Scientist: An aspartate on a loop of our target, an EthD domain-containing protein from Actinomycetota, meets both CDR1 and CDR3 of the starting nanobody.

The target is: MPKGVMVIQTSPSDPSREDEFNEWYSNTHLPEVCEVPGIVAARRYRVLDDTDPARHSYLAIYELEADDLTATLKELRARTASGQIGLSDTLRLDPPPSIAIYELLE

The starting binder is: QVQLVETGGGLVQAGGSLRLSCAASGNNFIIYAMGWYRQAPGKQRELVAAIDFYDMINYADSVQGRFTISRDNAKNAVYLQMNSLTPEDTAVYFCNAGAVRRGRGDENYAYWGQGTQVTVSS

Predicted structure:
């Protein structure tokens, strides 16, 4: 069965709303993303070395596992486009979040 | 409230091209995703193309390689370039936007345009 990871880097839109951002991301956003068939787990990380202000402050790694990873990503994009997976105004959009998707080498 | 205005529809011969435009306006909202859906007579509304704040793009299989979506964040606008059109592309095309209300955290809304007719003749 194909496996992969989706690696997302984000920052709060305002440092004063960082707690609100993290509560939304962990308690609302992460579960909504993991409801997509084929997105099976996620972990979040905070930047350890905070010496570059251009670097995003947070990382989410979603574990992907499905017979067709392309279909999983298509469903994710559809839910984001429809608003079924929503957003918080605490998410910084400029610069935008980064996203990278990798398939497991086996 | 968010208002969406579509332009660029019309009549075109098969093999031709059209460019659709949609602009979002409204106070107190952040527009984080925009896209195009279409509905032909007697059919269900279907996704054509969408682009989100990650710049992730989703195309329907039937338009992949022929249609291109792009956005202009400064104008809250999205564009659909439609090439190599066939009669099967004939439909009303609806602009769609995902929005979050400023100051409310995570109150999310979906907005729809009125639709613009695209007709592709043989």
């Amino acid at each position: 069965m194909p496996k992969g990871v989706m690696v997302i880097q984000t920052s709060p839109s305002d440092p004063s709303r960082e707690d609100e951002f993290n509560e939304w991301y962990s308690n609302t956003h992460l579960p909504e993303v993991c409801e997509v068939p084929g997105i099976v787990a996620a972990r979040r990380y905070r930047v350890l070395d905070d010496t570059d202000p251009a670097r995003h402050s947070y990382l989410a790694i979603y574990e992907l596992e499905a017979d067709d990873l392309t279909a999983t990503l298509k469903e994710l994009r559809a839910r984001t486009a429809s608003g079924q997976i929503g957003l918080s105004d605490t998410l910084r959009l400029d610069p935008p979040p980064s996203i990278a998707i990798y398939e497991l080498l086996e | 409230q968010v208002q969406l205005v579509e332009t660029g529809g019309g009549l075109v011969q098969a093999g031709g091209s059209l460019r659709l435009s949609c602009a979002a306006s409204g106070n107190n909202f952040i527009i984080y995703a925009m896209g195009w859906y279409r509905q032909a007579p007697g059919k269900q509304r279907e996704l054509v193309a969408a682009i989100d704040f990650y710049d992730m793009i989703n195309y329907a299989d039937s338009v992949q390689g022929r249609f291109t979506i792009s956005r202009d964040n400064a104008k809250n606008a999205v564009y659909l370039q439609m090439n190599s059109l066939t009669p099967e592309d004939t439909a009303v095309y609806f602009c769609n936007a995902g929005a979050v209300r400023r100051g409310r955290g995570d109150e999310n809304y979906a907005y729809w345009g009125q639709g613009t007719q695209v007709t592709v003749s043989s």

What surrounds that aspartate?

Colleague: That is target Asp89, in a loop with Leu87 and Ser88. The binder's CDR2 reaches target Leu93, Pro97 and Ile99, plus a helix carrying Lys74 and Arg77. Numbering runs sequentially along each chain, not by an antibody scheme. Every structure and effect here comes from computational prediction, not measurement.

Scientist: Is there any binding benefit from the binder swaps Tyr32Thr/Ile57Gly/Asn96Ser/Gly105Leu?

Colleague: None; the set is a predicted liability. Tyr32 originally rests on target Leu87, and Gly105 shares a backbone hydrogen bond with target Asp89. The variant has no reliable pose, and no single swap can be blamed.

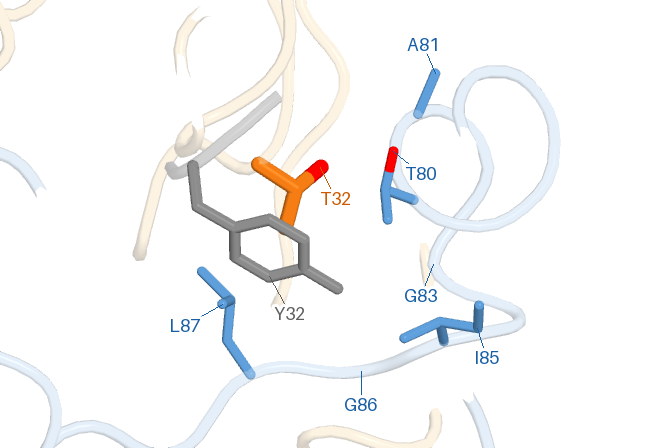
Tyr32Thr, with the old side chain gray, the new one orange, and target residues including Gly86 and Leu87 blue. Only one of the repeated predictions is pictured each time, with dashes for its possible hydrogen bonds; some don't hold up in repeat predictions, and the text doesn't count them.

Scientist: What does Gly105Gln do to binding?

Colleague: It leaves predicted binding about unchanged. Glutamine still hydrogen-bonds to target Asp89 and also touches Ser88, apparently an even trade for glycine's backbone bond. The starting design remains the current lead.

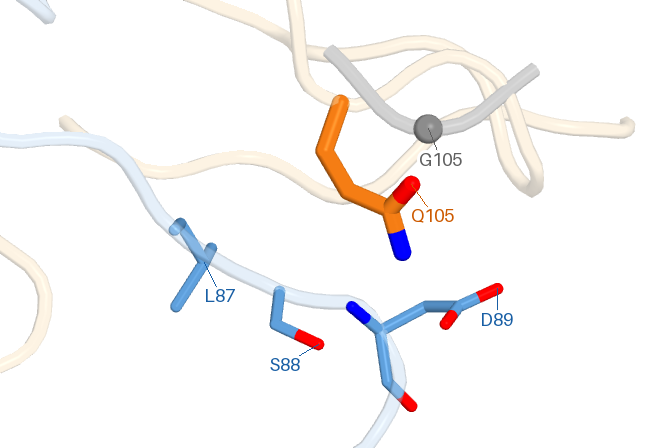
Gly105Gln beside target Leu87, Ser88 and Asp89.

Scientist: Does the Tyr32Ile variant gain or lose affinity?

Colleague: It loses predicted affinity and cannot be placed with confidence. Isoleucine is hydrophobic, but in this setting its shorter, branched shape may not reproduce the ring's fit against target Leu87.

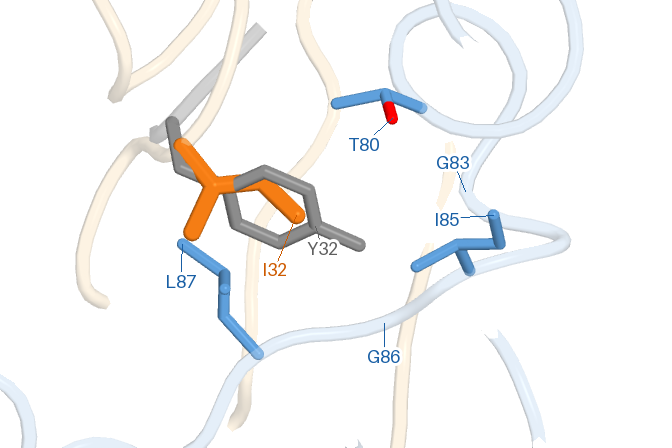
Tyr32Ile near target Ile85, Gly86 and Leu87.

Scientist: How does Asn58Arg fare against the current lead?

Colleague: Far worse in the prediction, with no dependable pose. Asn58 in CDR2 lies against target Arg77, near Lys74, so another positive charge there is plausibly repelled.

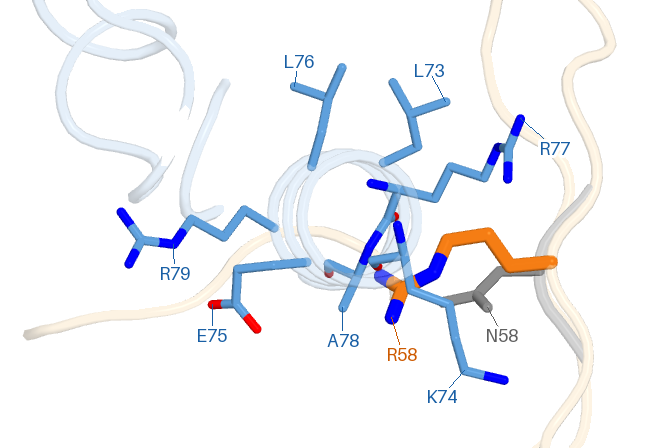
Asn58Arg by target Lys74, Arg77 and Ala78.

Scientist: Does Gly98Lys raise binding?

Colleague: It does, by a large predicted margin. Glycine at this CDR3 position has no steady contact, whereas lysine hydrogen-bonds to the backbone of target Ala81 and lies along Ser82 and Gly83. The helix ends there, and its exposed carbonyls probably welcome a positive charge. Binder Arg104 also gains a backbone hydrogen bond to target Asp89, while binder Asp52 eases off target Thr80. This becomes the current lead.

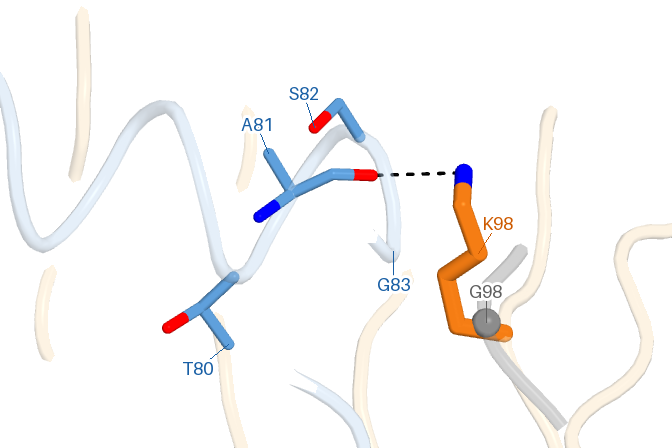
Gly98Lys with target Ala81, Ser82 and Gly83.

Scientist: Would Tyr32Leu/Tyr54Ser/Arg101Asp/Asn108Phe hurt the binder's grip?

Colleague: Yes, it is expected to weaken binding greatly, and no trustworthy pose emerges. In the lead, Tyr32 covers target Gly86 and Leu87, Tyr54 covers target Ile8 and Pro97 through Ile99, and Asn108 hydrogen-bonds to the target's Leu87 backbone. Arg101 only grazes target Asp89, though an aspartate there might be repelled. Any of these swaps could contribute.

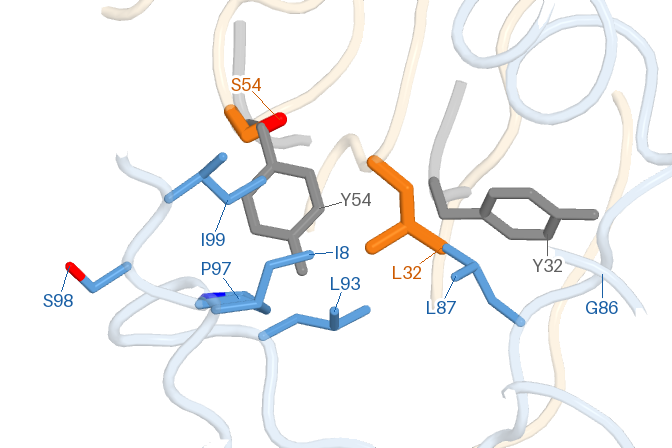
Tyr32Leu and Tyr54Ser near target Leu87, Pro97 and Ile99.

Scientist: Any benefit from Tyr32Leu alone?

Colleague: None. It is a large predicted liability, leaving the placement uncertain. With the rest of this lead as it is, the ring's contact with target Gly86 and Leu87 seems hard to replace.

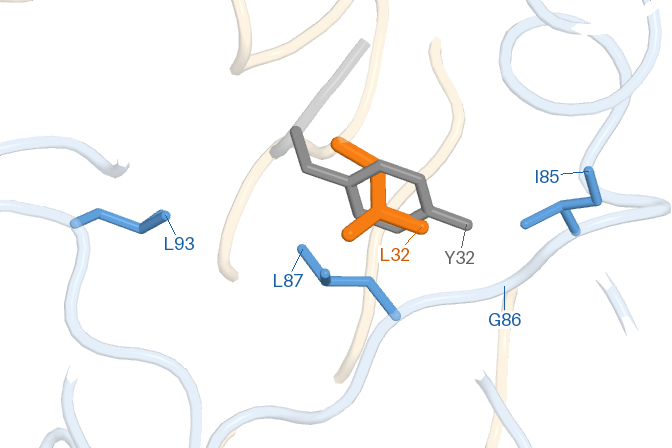
Tyr32Leu beside target Gly86, Leu87 and Leu93.

Scientist: Explain what Phe53Arg/Tyr54Phe/Tyr59Gly/Arg102Lys does to binding.

Colleague: It severely impairs modelled binding, with no convincing complex. Phe53 sits among target Leu87, Leu91, Leu93 and Pro97, probably a poor home for a charge. But Tyr54 also loses its hydroxyl, and glycine may loosen position 59, whose backbone bonds to target Lys74. Arg102 merely brushes target Asp89. The effects cannot be separated.

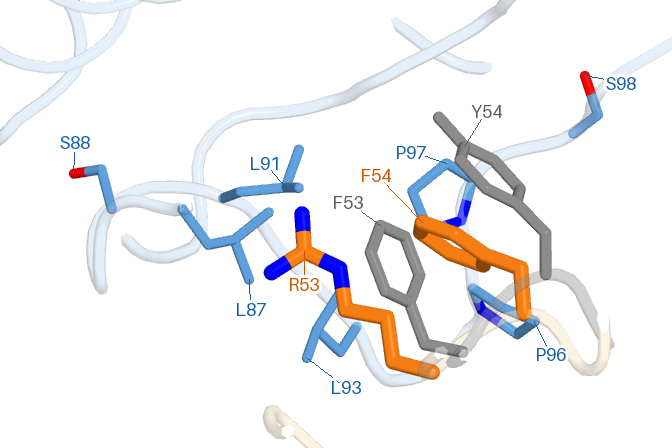
Phe53Arg and Tyr54Phe by target Leu87, Leu91, Leu93 and Pro97.

Scientist: Does Tyr54Gln gain or lose affinity?

Colleague: It loses a great deal of computed affinity, and its pose is unresolved. Tyrosine spreads over target Ile8, Pro97, Ser98 and Ile99, a mostly nonpolar surface that a flexible, polar glutamine probably covers poorly.

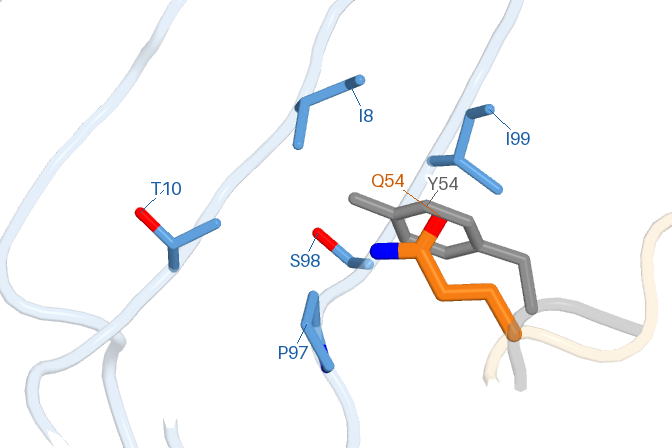
Tyr54Gln near target Ile8, Pro97 and Ile99.

Scientist: How does Asn58Phe fare?

Colleague: Far better, by prediction. Asparagine hydrogen-bonds to target Lys74 and touches Arg77. Phenylalanine gives up that bond but lies against Lys74, Arg77 and Ala78. Lysine and arginine have long hydrocarbon stems, and their charges can interact favorably with an aromatic face, which may explain the gain. Binder framework residue Leu47 also picks up target Ala81. The current lead now carries Lys98 and Phe58.

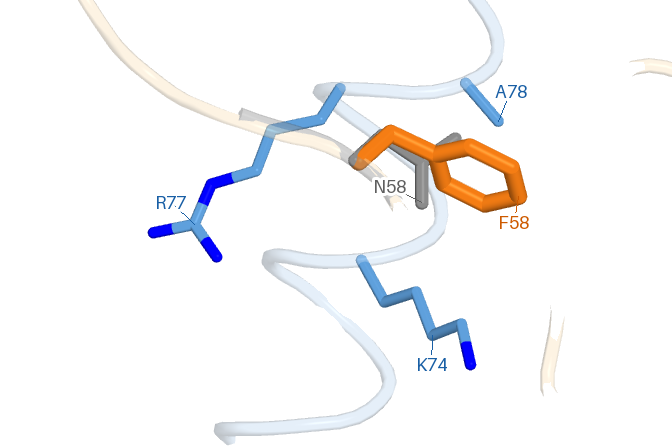
Asn58Phe with target Lys74, Arg77 and Ala78.

Scientist: Say whether Asp52Arg/Asn96Ser/Val100Ile/Asp106Ser raises binding.

Colleague: It doesn't; predicted binding is roughly flat. Arg52 reaches target Thr80 and Ala81, Ser106 hydrogen-bonds to target Ser88, Ile100 keeps valine's partners, and Ser96 makes no steady contact. Other binder residues gain contacts at the helix end, but Phe53 loses target Leu91 and Pro97. Gains and losses may cancel, and the lead stays.

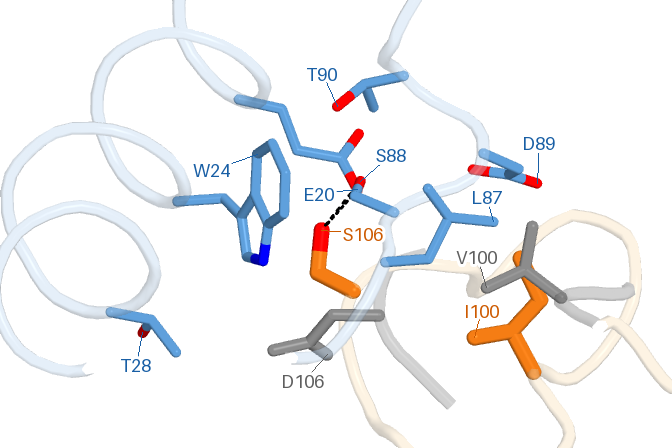
Asp106Ser and Val100Ile near target Trp24, Ser88 and Asp89.

Scientist: Would Tyr32Leu/Asp52Asn/Phe53Gly/Asp106Ser hurt the grip?

Colleague: No, it is predicted to improve it, and this becomes the current lead. The pose shifts. Leu32 meets target Leu87 and Ser88, and Asn52 meets target Ala81 and Leu87, while Gly53 and Ser106 only skim target Leu93 and Trp24, respectively. Binder Leu47 and Ala50 settle against target Ser82, and Tyr54 leaves target Ile8 and Ser98.

Tyr32Leu alone is very costly in an earlier lead, so context matters. Perhaps removing the bulky Phe53 lets the binder reseat in a way that suits leucine, but no variant isolates that.

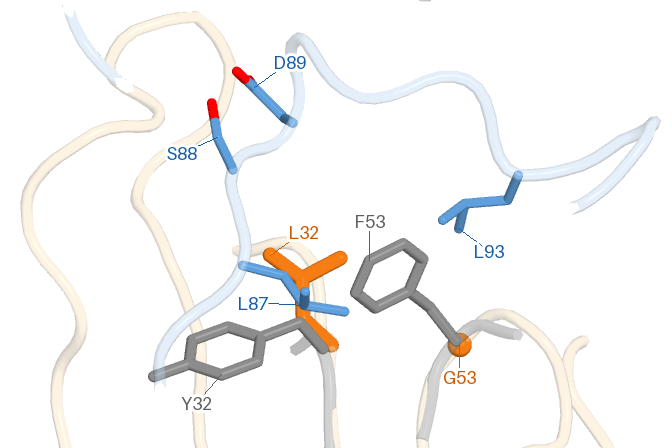
Tyr32Leu and Phe53Gly by target Leu87, Ser88 and Leu93.

Scientist: Any binding benefit from Phe58Pro?

Colleague: None; it is a major predicted liability, without a credible pose. The ring lying on target Lys74, Arg77 and Ala78 is gone, and proline may also distort the binder's backbone.

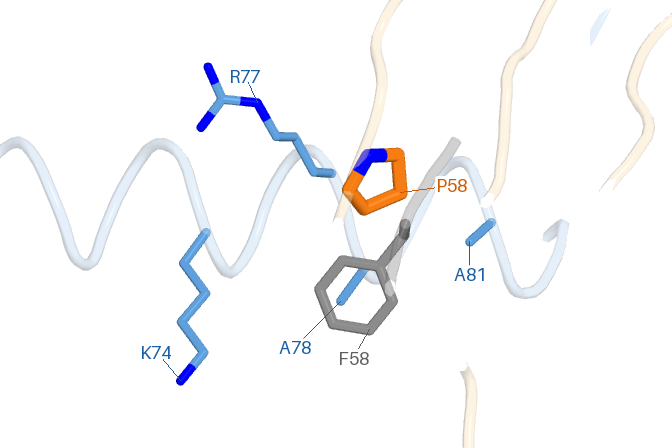
Phe58Pro beside target Lys74, Arg77 and Ala78.

Scientist: And what does Phe58Asn do?

Colleague: It impairs predicted binding. Asparagine still touches target Arg77 and Ala78 but misses Lys74. Binder Leu47 also loses target Ser82, and Asn52 loses target Leu87. The reversal suggests that the ring still matters in the shifted pose.

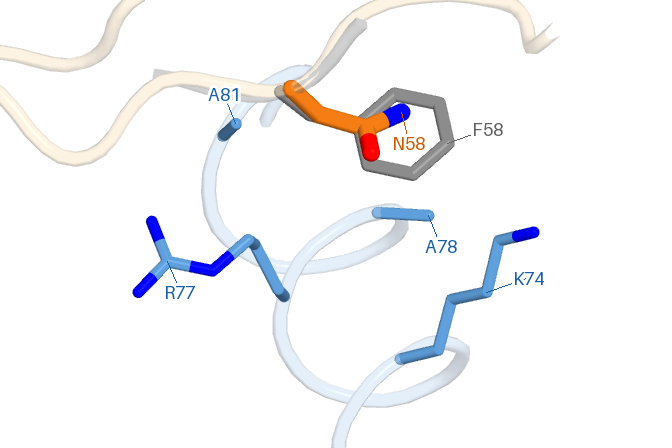
Phe58Asn beside target Lys74, Arg77 and Ala78.

Scientist: Does Ile30Val/Ile57Leu/Lys98Ala/Val100Ile gain or lose affinity?

Colleague: It loses modelled affinity. Ala98 still touches target Gly83 but lacks lysine's hydrogen bond, which in this lead goes to the target's Ser82 backbone. Val30 falls short of target Asp89, and Gly105 loses its bond to that aspartate. Leu57 keeps the backbone bond to target Arg77, and Ile100 adds target Ser88. The losses plausibly outweigh that addition, though their shares are unknown.

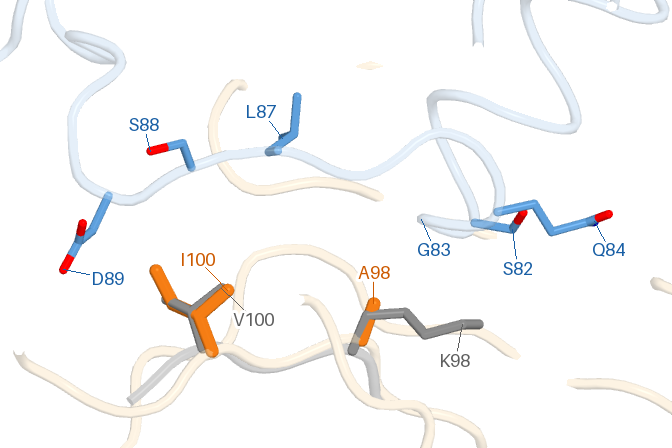
Lys98Ala and Val100Ile near target Ser82, Gly83, Ser88 and Asp89.

Scientist: How does Ile57Trp/Phe58Met/Lys98Gln/Gly105Tyr fare?

Colleague: It is predicted to fare far worse. It replaces both Phe58 and Lys98 along the target helix, and adds bulk where the binder's backbone bonds to target Arg77, Ser88 and Asp89. With no reliable structure, contacts cannot tell us which matters most.

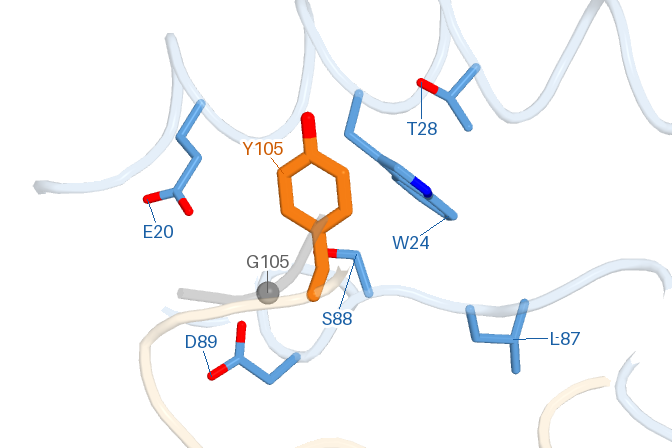
Gly105Tyr near target Trp24, Ser88 and Asp89.

Scientist: Does Ala50Met/Gly53Val/Tyr54Ala/Lys98Leu raise binding?

Colleague: It doesn't; computed binding drops sharply, and the pose is uncertain. Ala54 lacks the ring that covers target Leu87, Leu93, Pro96 and Pro97, and leucine's side chain cannot make Lys98's hydrogen bond. Larger residues at binder positions 50 and 53 might also crowd target Ala81, Ser82 and Leu93.

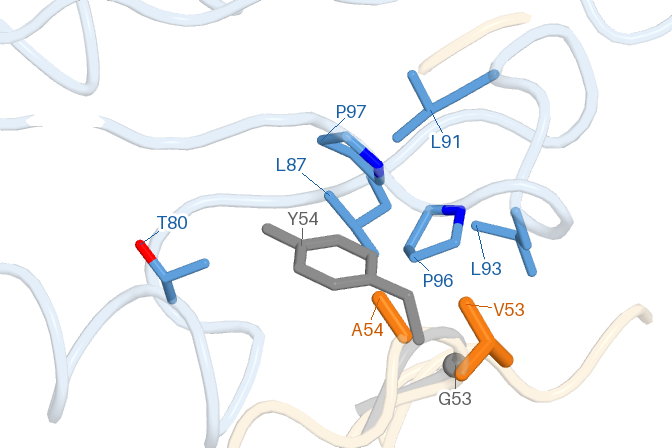
Tyr54Ala and Gly53Val by target Leu87, Leu93, Pro96 and Pro97.

Scientist: Would Ile30Tyr/Leu32Met/Met34Phe/Ala50Phe hurt the grip?

Colleague: Yes, predicted binding is much weaker, with no settled placement. In the lead, Ile30 touches target Asp89, Leu32 touches target Leu87 and Ser88, and Met34 and Ala50 face target Ala81. The added rings may overfill the interface, but that is an inference about the whole set.

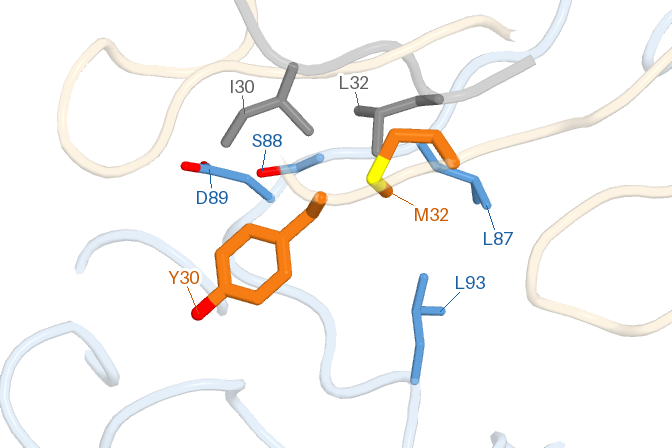
Leu32Met and Ile30Tyr near target Leu87, Ser88 and Asp89.

Scientist: Which design comes out best overall?

Colleague: The one carrying Tyr32Leu/Asp52Asn/Phe53Gly/Asn58Phe/Gly98Lys/Asp106Ser. It is predicted to bind far better than the start, with a confidently modelled interface.

Its sequence is: QVQLVETGGGLVQAGGSLRLSCAASGNNFIILAMGWYRQAPGKQRELVAAINGYDMIFYADSVQGRFTISRDNAKNAVYLQMNSLTPEDTAVYFCNAKAVRRGRGSENYAYWGQGTQVTVSS

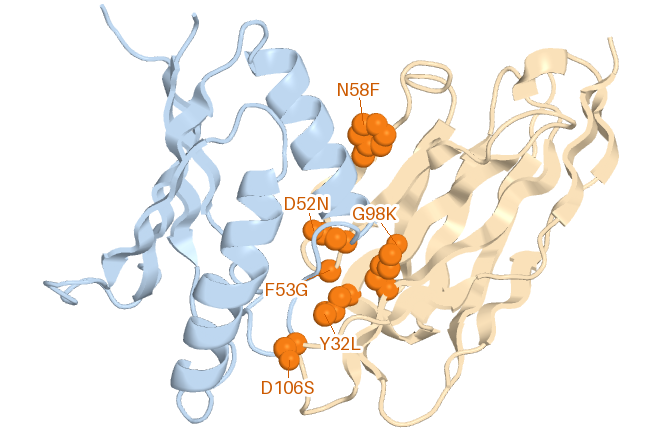
The whole final complex, with the target pale blue, the binder pale orange, and side chains that differ from the start as orange spheres.

Scientist: So what does this target want from a binder?

Colleague: The predictions most clearly favor two anchors on the target helix, each supported by a single swap. One is phenylalanine at binder position 58, against target Lys74, Arg77 and Ala78. The other is lysine at binder position 98, reaching the backbone at the helix end. They also favor keeping Tyr54 on the nonpolar patch around target Pro97.

In the best model, the target loop from Leu87 to Asp89 is held by the binder's nonpolar Ile30, Leu32 and Val100, with hydrogen bonds from Gly103, Gly105 and Asn108. Binder Asp61 forms a salt bridge with target Lys74, though no variant tests it. Position 32 depends on context: tyrosine is preferred in the original pose, while leucine succeeds in a design that also has Asn52, Gly53, Phe58 and Ser106.

The predictions argue against arginine or proline at binder position 58 and glutamine at 54. Less certainly, since those swaps come in groups, they discourage replacing Lys98, putting a charge at 53, or adding bulk at 50.